# Fitting a minibinder to a Turicibacter DUF2089 protein

The target is a DUF2089 domain-containing protein from Turicibacter, possibly just one domain of it. The site spans loops near its N terminus and neighbouring helices, and the binder is an 89-residue helical miniprotein.

Target sequence: MKQYEVLGHCPICYKRLLVTQLTCQGCKTQINGQYTLNEFCYLDKELLNFAIVFIKNRGNIKEVERELGISYPTVRRMLDQTIQGLGFTTGQETIDKQDSLSQLERGDITVEEATECLKR

Starting binder: GLSEKEKIREEIKRILKQQLENLKQLAEAVKNDGATVIIPEEGLKAYIEMLKLYKKFGLYKEYVKNIKEGKIPAFFTEEELDAVEKLVQ

The two are predicted to dock like this:
Amino acid sequence: MKQYEVLGHCPICYKRLLVTQLTCQGCKTQINGQYTLNEFCYLDKELLNFAIVFIKNRGNIKEVERELGISYPTVRRMLDQTIQGLGFTTGQETIDKQDSLSQLERGDITVEEATECLKR
Amino acid sequence: GLSEKEKIREEIKRILKQQLENLKQLAEAVKNDGATVIIPEEGLKAYIEMLKLYKKFGLYKEYVKNIKEGKIPAFFTEEELDAVEKLVQ
Repeated sequence: MKQYEVLGHCPICYKRLLVTQLTCQGCKTQINGQYTLNEFCYLDKELLNFAIVFIKNRGNIKEVERELGISYPTVRRMLDQTIQGLGFTTGQETIDKQDSLSQLERGDITVEEATECLKR
Repeated sequence: GLSEKEKIREEIKRILKQQLENLKQLAEAVKNDGATVIIPEEGLKAYIEMLKLYKKFGLYKEYVKNIKEGKIPAFFTEEELDAVEKLVQ
């Protein structure tokens, strides 16, 4: 039986998915309920891979640059994006920065809701 | 730097591409492992809105190509897709 990594977001509407059943691979016990995934599972795959590489290299930015083939500013930007995707703020952003981009990045609003912020 | 609206537009495009990848994984699970999908009417309406966004952000041709290649599920017939395409013009 082929197993797949869990999807964090619905392929139909892109809202976050819940887990309703867990099955033990050993004893076949089934646990039914409503469970969220941990926050890492909701990152897009590129940011998740970045986070793994960052931890693997113990936060050594030069080693991350080398492994991913990206520039120092890109490492800093992707780290900030990962932190924001996990639900945290980065640096001294104002309280009034409850803008649509921040809400979209956190998954607090849908893509449809965010498009209303774009002029026709 | 990019303006706020340009950043929102780029984030939407990134999300649409990720959604397309999720559809590909779903198609593989359904095809190869007997996974089932039940989509209520509200889900189908949301999907149509997504297709409108695919057109707006230049991803609709890629979407249709993946349907024809069997890489994503075909939730709509060809006639239904034609109707959706006319609605998004």

All structures and binding effects here are computed, so experiments could tell a different story. Each round is compared with the current lead, the best design so far.

## Helix 1 across the site

Round 1. Binder Q18, in helix 1, rests against the target's Y14 and D44. Does Q18N make the binder bind better?

Prediction: Yes, binding goes up, and this becomes the current lead. N18 stays against D44 and hydrogen bonds to Y14 and the target's K45 backbone. The shorter side chain probably places its amide better for these partners.

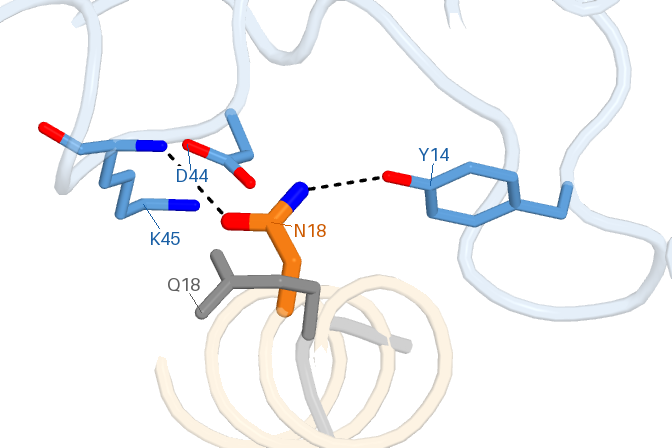
Q18N near the target's Y14, D44 and K45, with the old side chain gray, the new one orange and target residues blue. Dashes in these pictures mark polar contacts in a single prediction; only those that persist from model to model count as bonds in the text.

Round 2. Next door, binder Q19 touches the target's P11 and Y14 and hydrogen bonds to the backbone of its P11 and I12. In which direction does Q19N push binding?

Prediction: Nowhere much, so the lead stays. N19 loses the I12 bond but keeps the rest. Binder M50 gains the target's C13 while some helix 1 packing slips, perhaps an even trade.

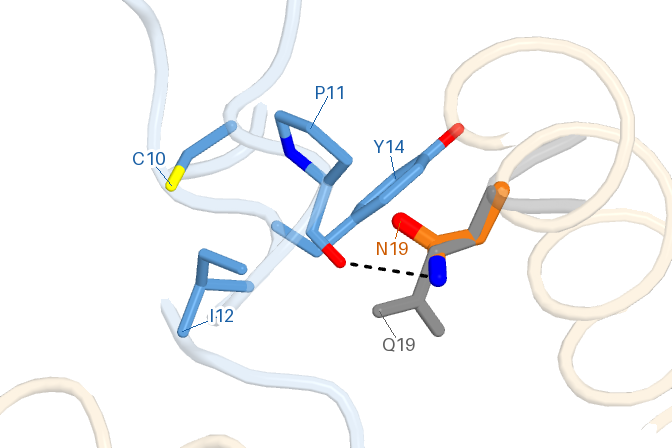
Q19N beside the target's P11, I12 and Y14.

Round 3. Binder E11 lies against the target's L101, L104 and like-charged E105. Binder E28 touches target Y4, L53 in helix 2 touches target V111, and Q19 sits as before. Would binding be better or worse after E11F/Q19S/E28L/L53I?

Prediction: Worse, and the set is dropped. F11 and L28 keep their neighbours and I53 adds the target's E112 and T115, but S19 makes neither backbone bond. Losing those bonds may outweigh the added packing, though no swap is isolated.

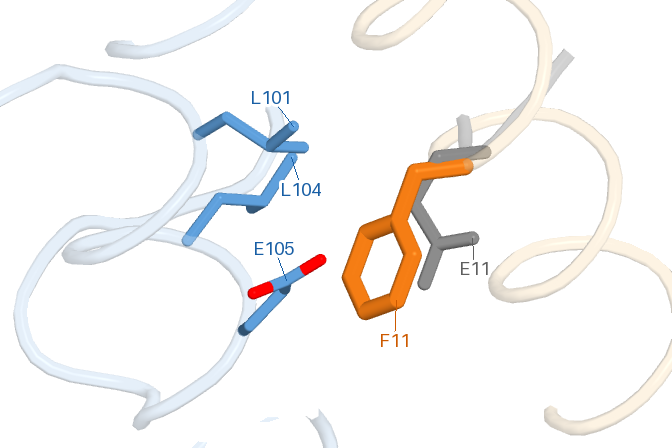
E11F among the target's L101, L104 and E105.

## Around the target's I12 and chain ends

Round 4. Binder K5 touches the target's L118 and hydrogen bonds to its R120 backbone. The binder's loop residue I39 and helix 2 residue Y47 lean on target I12, which G43 only grazes. Does K5E/I39L/G43A/Y47P do anything to binding?

Prediction: Yes, it weakens it greatly, and none is kept. The binder no longer docks in any reliable way. Proline, which disrupts helices, is a plausible but unproven culprit.

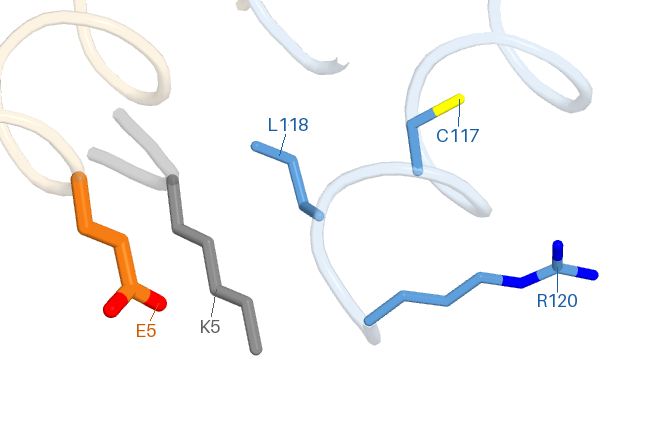
K5E near the target's C117, L118 and R120.

Round 5. At the end of helix 1, binder D33 touches the target's K2 and Y4, hydrogen bonding to the K2 backbone and to Y4. What happens to affinity with D33N?

Prediction: It holds steady, leaving the lead unchanged. N33 keeps the backbone bond and touches target M1, while binder N32 takes over bonding to Y4. The negative charge seems dispensable.

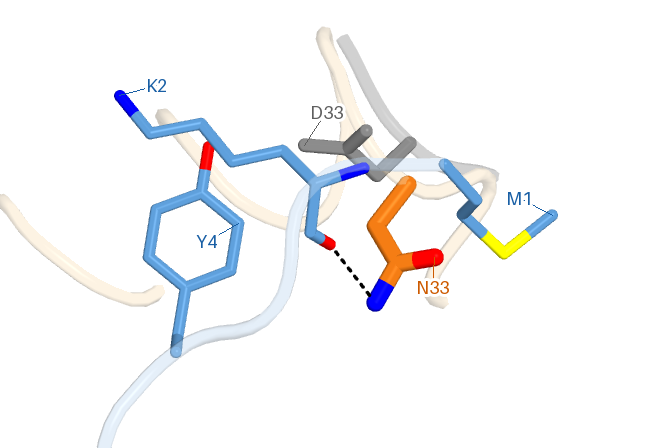
D33N beside the target's M1, K2 and Y4.

Round 6. Binder Y47 lies against the target's I12. Does Y47L improve binding?

Prediction: No, it binds worse, so tyrosine stays. L47 still reaches I12, but binder L26 loses target P11. The broad ring may fill this space, or support the binder's fold, better than leucine.

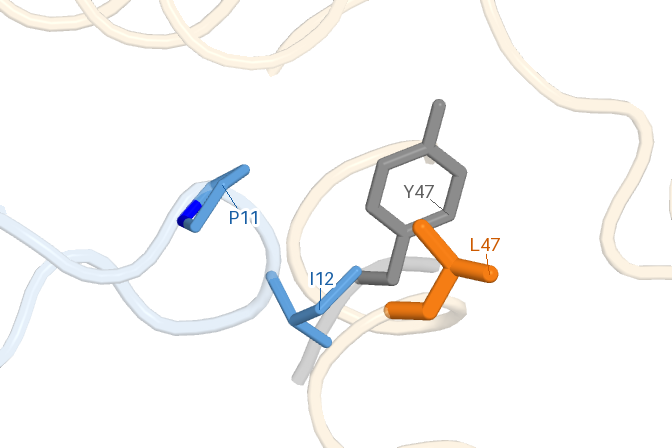
Y47L next to the target's P11 and I12.

## The flanks of helix 1

Round 7. Binder E11 still faces the target's acidic E105, along with L101 and L104. Binder E28 touches target Y4, and D33 bonds to Y4 and the K2 backbone. Which way does E11R/E28D/D33N push binding?

Prediction: Upward, and all three enter the lead. R11 forms a salt bridge with E105, hydrogen bonds to target S102 and stays against L101. D28 forms a salt bridge with K2 and hydrogen bonds to Y4, while N33 behaves as in round 5. Since D33N alone is neutral, the new charge pairs are the likelier explanation, though their shares are unknown.

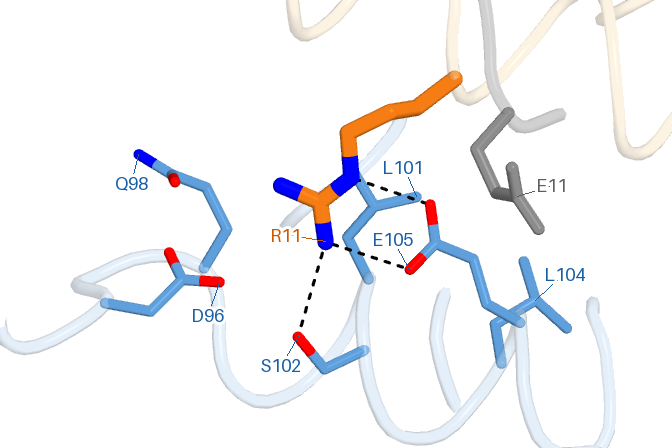
E11R among the target's L101, S102, L104 and E105.

Round 8. Binder A29 sits against the target's Y4. Would binding be better or worse after A29Q?

Prediction: Better, and Q29 is carried forward. It also touches Y4, and binder N32 gains a hydrogen bond to that tyrosine as N33 lets go. The longer side chain may cover the ring more fully, although the contacts only partly explain the gain.

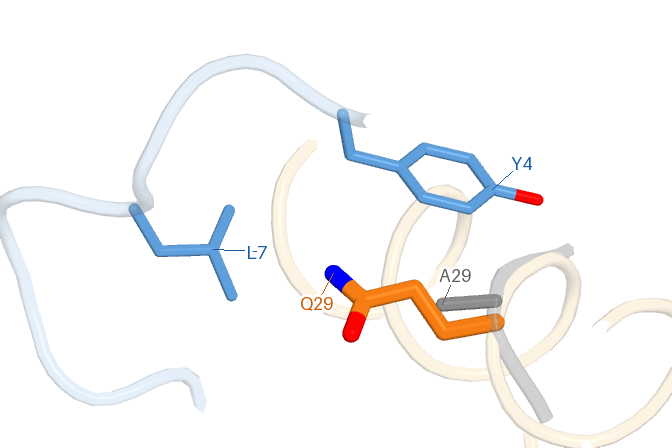
A29Q near the target's Y4 and L7.

Round 9. Binder K7, in helix 1, and G58, in a loop, make no lasting target contact, while Q19 still bonds to the target's P11 and I12 backbone. Does K7E/Q19N/G58K affect binding at all?

Prediction: Yes, it strengthens it, and this is the new lead. E7 and K58 stay clear of the target, and N19 keeps the P11 bond. Binder N18 and N22 pick up hydrogen bonds to target K45, and M50 reaches target C13. Q19N alone is neutral in round 2, so the benefit may be indirect or depend on the combination.

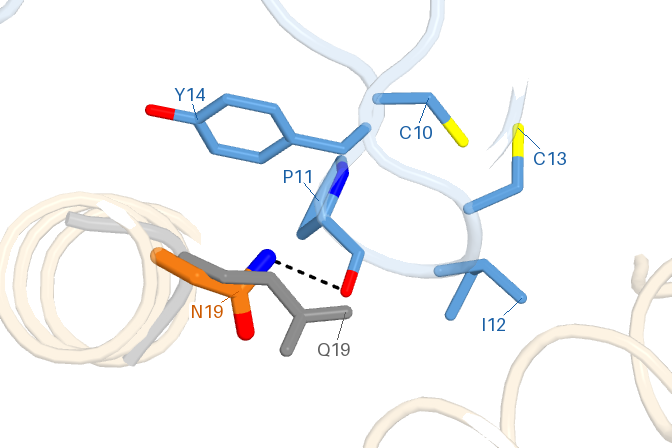
Q19N beside the target's P11, I12, C13 and Y14.

## Around the target's Y14, E105 and Y4

Round 10. Binder I15 nestles against the target's Y14, L104 and E105. Binder Q29 touches target Y4, and M50, in helix 2, meets target C13, Y14 and V111. What happens to affinity with I15E/Q29W/M50E?

Prediction: It falls sharply, and the set is discarded. No dependable bound arrangement emerges. Putting carboxylates into largely nonpolar surroundings is probably costly, but this round cannot divide the blame.

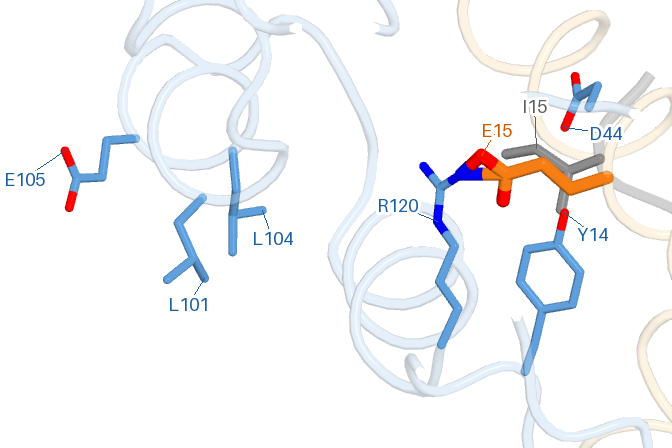
I15E near the target's Y14, L104 and E105.

Round 11. Binder R11 engages the target's L101, S102 and E105, and N33 meets target M1 and the K2 backbone. Q29 and M50 sit as just described. Does R11K/Q29V/N33Y/M50W make binding better?

Prediction: No, it binds worse, and the lead stands. K11 loses the E105 salt bridge. V29 and Y33 touch Y4, while W50 gives up C13 and bonds to the target's I12 backbone. The missing salt bridge or tryptophan's bulk could be responsible.

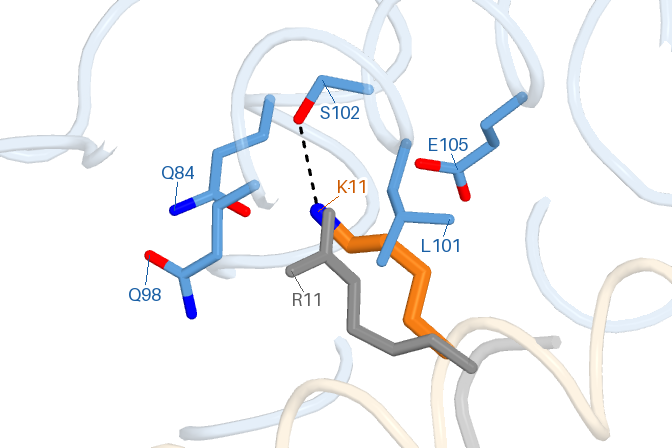
R11K beside the target's L101, S102 and E105.

Round 12. Binder R11 pairs with target E105 and meets L101 and S102, Q29 touches target Y4, and I39 touches target I12. In which direction does R11Y/Q29S/I39L move binding?

Prediction: Steeply downward, so none is kept. Y11 bonds to the target's L104 backbone but loses the salt bridge and S102 bond, and binder I15 parts from L104 and E105. S29 and L39 keep their partners. Disruption around position 11 is a reasonable suspect, though not isolated.

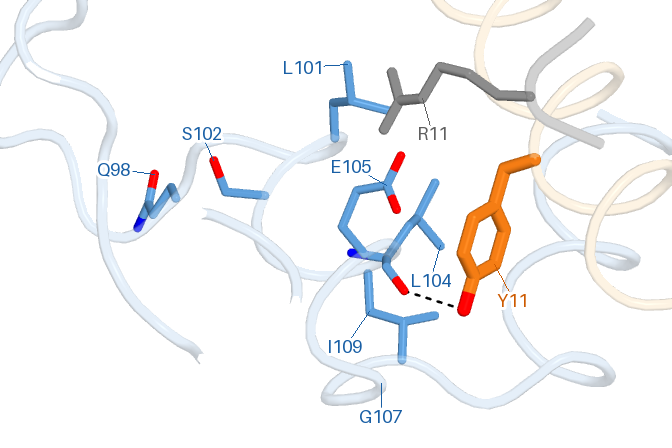
R11Y among the target's L101, S102, L104 and E105.

Round 13. Binder V30, in helix 1, has no regular partner on the target. Would binding be better or worse after V30I?

Prediction: Neither, it should be similar, and the lead is unchanged. I30 is also out of contact, so its extra carbon presumably matters little.

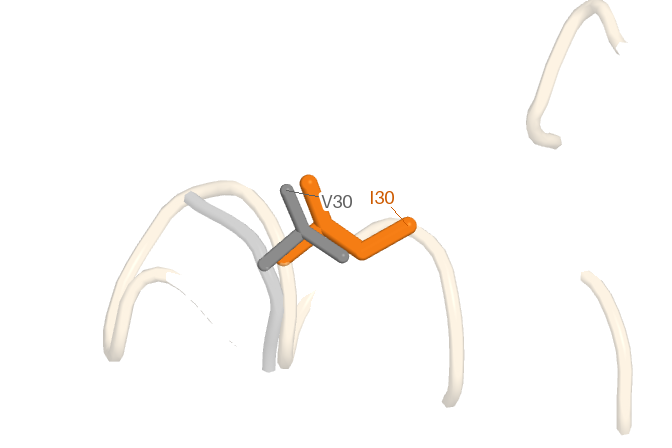
V30I, with no target residue close enough to draw.

## Helix 2, the rim and the Y14 patch

Round 14. Binder M50 fits against the target's C13, Y14 and V111. Does M50E by itself do anything to binding?

Prediction: Yes, it weakens it severely, so methionine stays. E50 loses Y14 and V111 and only skims the target's I12 and C13. This patch apparently needs a nonpolar side chain, and the swap could account for much of round 10's loss.

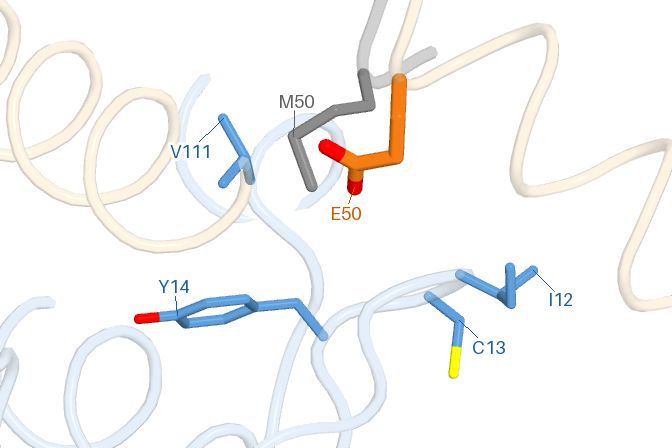
M50E near the target's I12, C13, Y14 and V111.

Round 15. Binder A46, in helix 2, touches the target's C13. K13 and V30 in helix 1 and K61 in helix 3 make no sustained contact. What happens to affinity with K13L/V30I/A46S/K61D?

Prediction: It rises, and all four join the lead. S46 still touches C13, and the others remain off the target. Elsewhere, binder L2 and E10 engage target R77, the latter through a salt bridge, and R14 reaches target L47, while M50 loses C13. A subtle repositioning may explain the gain, but no single swap can claim it.

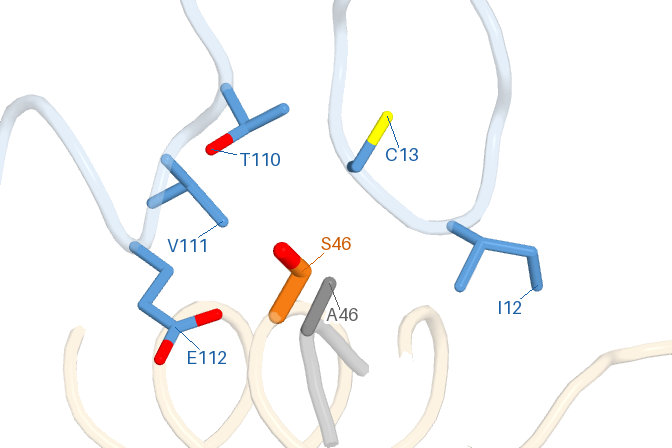
A46S near the target's I12, C13 and V111.

Round 16. In the current lead, F57 in helix 2 has no persistent target contact. Does F57N improve binding?

Prediction: No, binding stays about the same, and F57 remains. N57 finds no partner either, which probably explains the indifference.

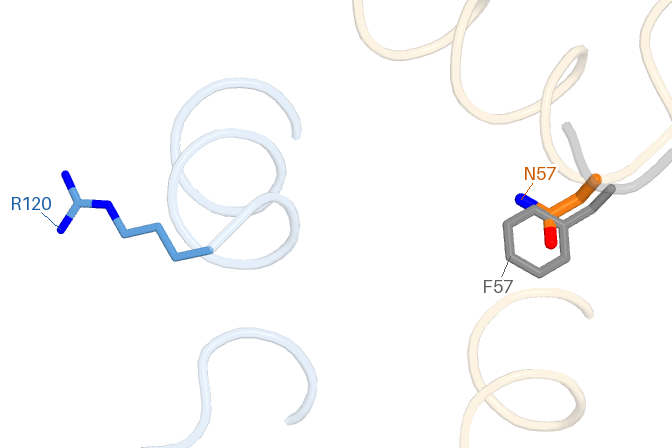
F57N with the target's R120.

Round 17. Binder I15 rests against the target's Y14, L104 and E105. Which way does I15V push binding?

Prediction: It stays put, as does the lead. V15 keeps the same neighbours, so a smaller branched side chain seems sufficient. Binder R14 switches its salt bridge from target E46 to D44, and the L2 and E10 contacts with target R77 lapse without evident cost.

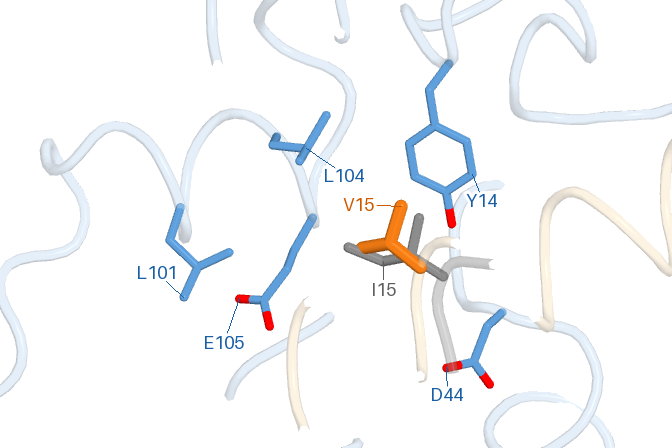
I15V beside the target's Y14, L104 and E105.

Round 18. Binder I15 again starts against the target's Y14, L104 and E105. Would binding be better or worse after I15T?

Prediction: Neither, and I15 is retained. T15 loses E105 but keeps Y14 and L104. Threonine's valine-like shape probably preserves enough packing despite its hydroxyl.

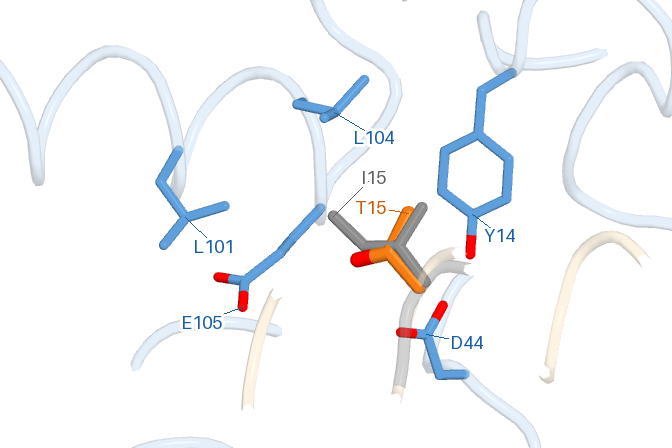
I15T beside the target's Y14, L104 and E105.

## What this target wants

The best design is the round 15 lead, predicted to bind far better than the start, with a confidently modelled interface. It carries K7E/E11R/K13L/Q18N/Q19N/E28D/A29Q/V30I/D33N/A46S/G58K/K61D.

Final binder: GLSEKEEIRERILRILKNNLENLKQLADQIKNNGATVIIPEEGLKSYIEMLKLYKKFKLYDEYVKNIKEGKIPAFFTEEELDAVEKLVQ

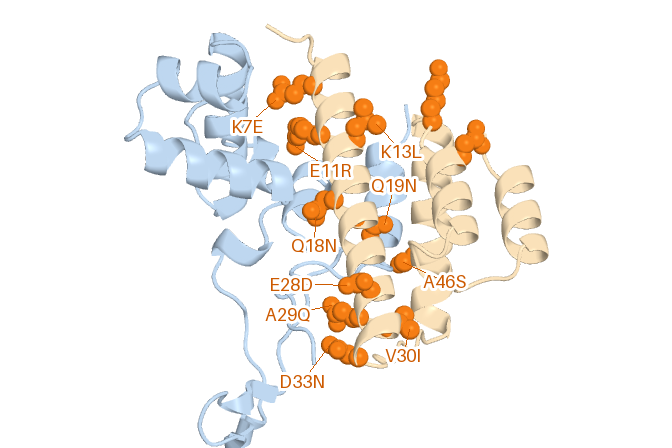
The final complex, with the target pale blue, the binder pale orange and side chains that differ from the start as orange spheres.

The predictions favor a polar face along helix 1. Binder N18 hydrogen bonds around the target's Y14, D44 and K45, either amide at position 19 reaches the target's P11 backbone, and Q29 lies against target Y4. They also favor complementary charges, with binder R11 opposite target E105 and D28 opposite target K2, though these are only tested in combinations.

Nonpolar packing supports those contacts in the models, with binder M50 against the target's Y14 and V111 and Y47 against its I12. Position 15 accepts isoleucine, valine or threonine, while V30I and F57N make little difference.

Above all, the predictions argue against glutamate at binder position 50, and against leucine at 47. With less certainty, since the swaps come in groups, they disfavor proline at 47, glutamate at 15, serine at 19, and lysine or an aromatic residue at 11.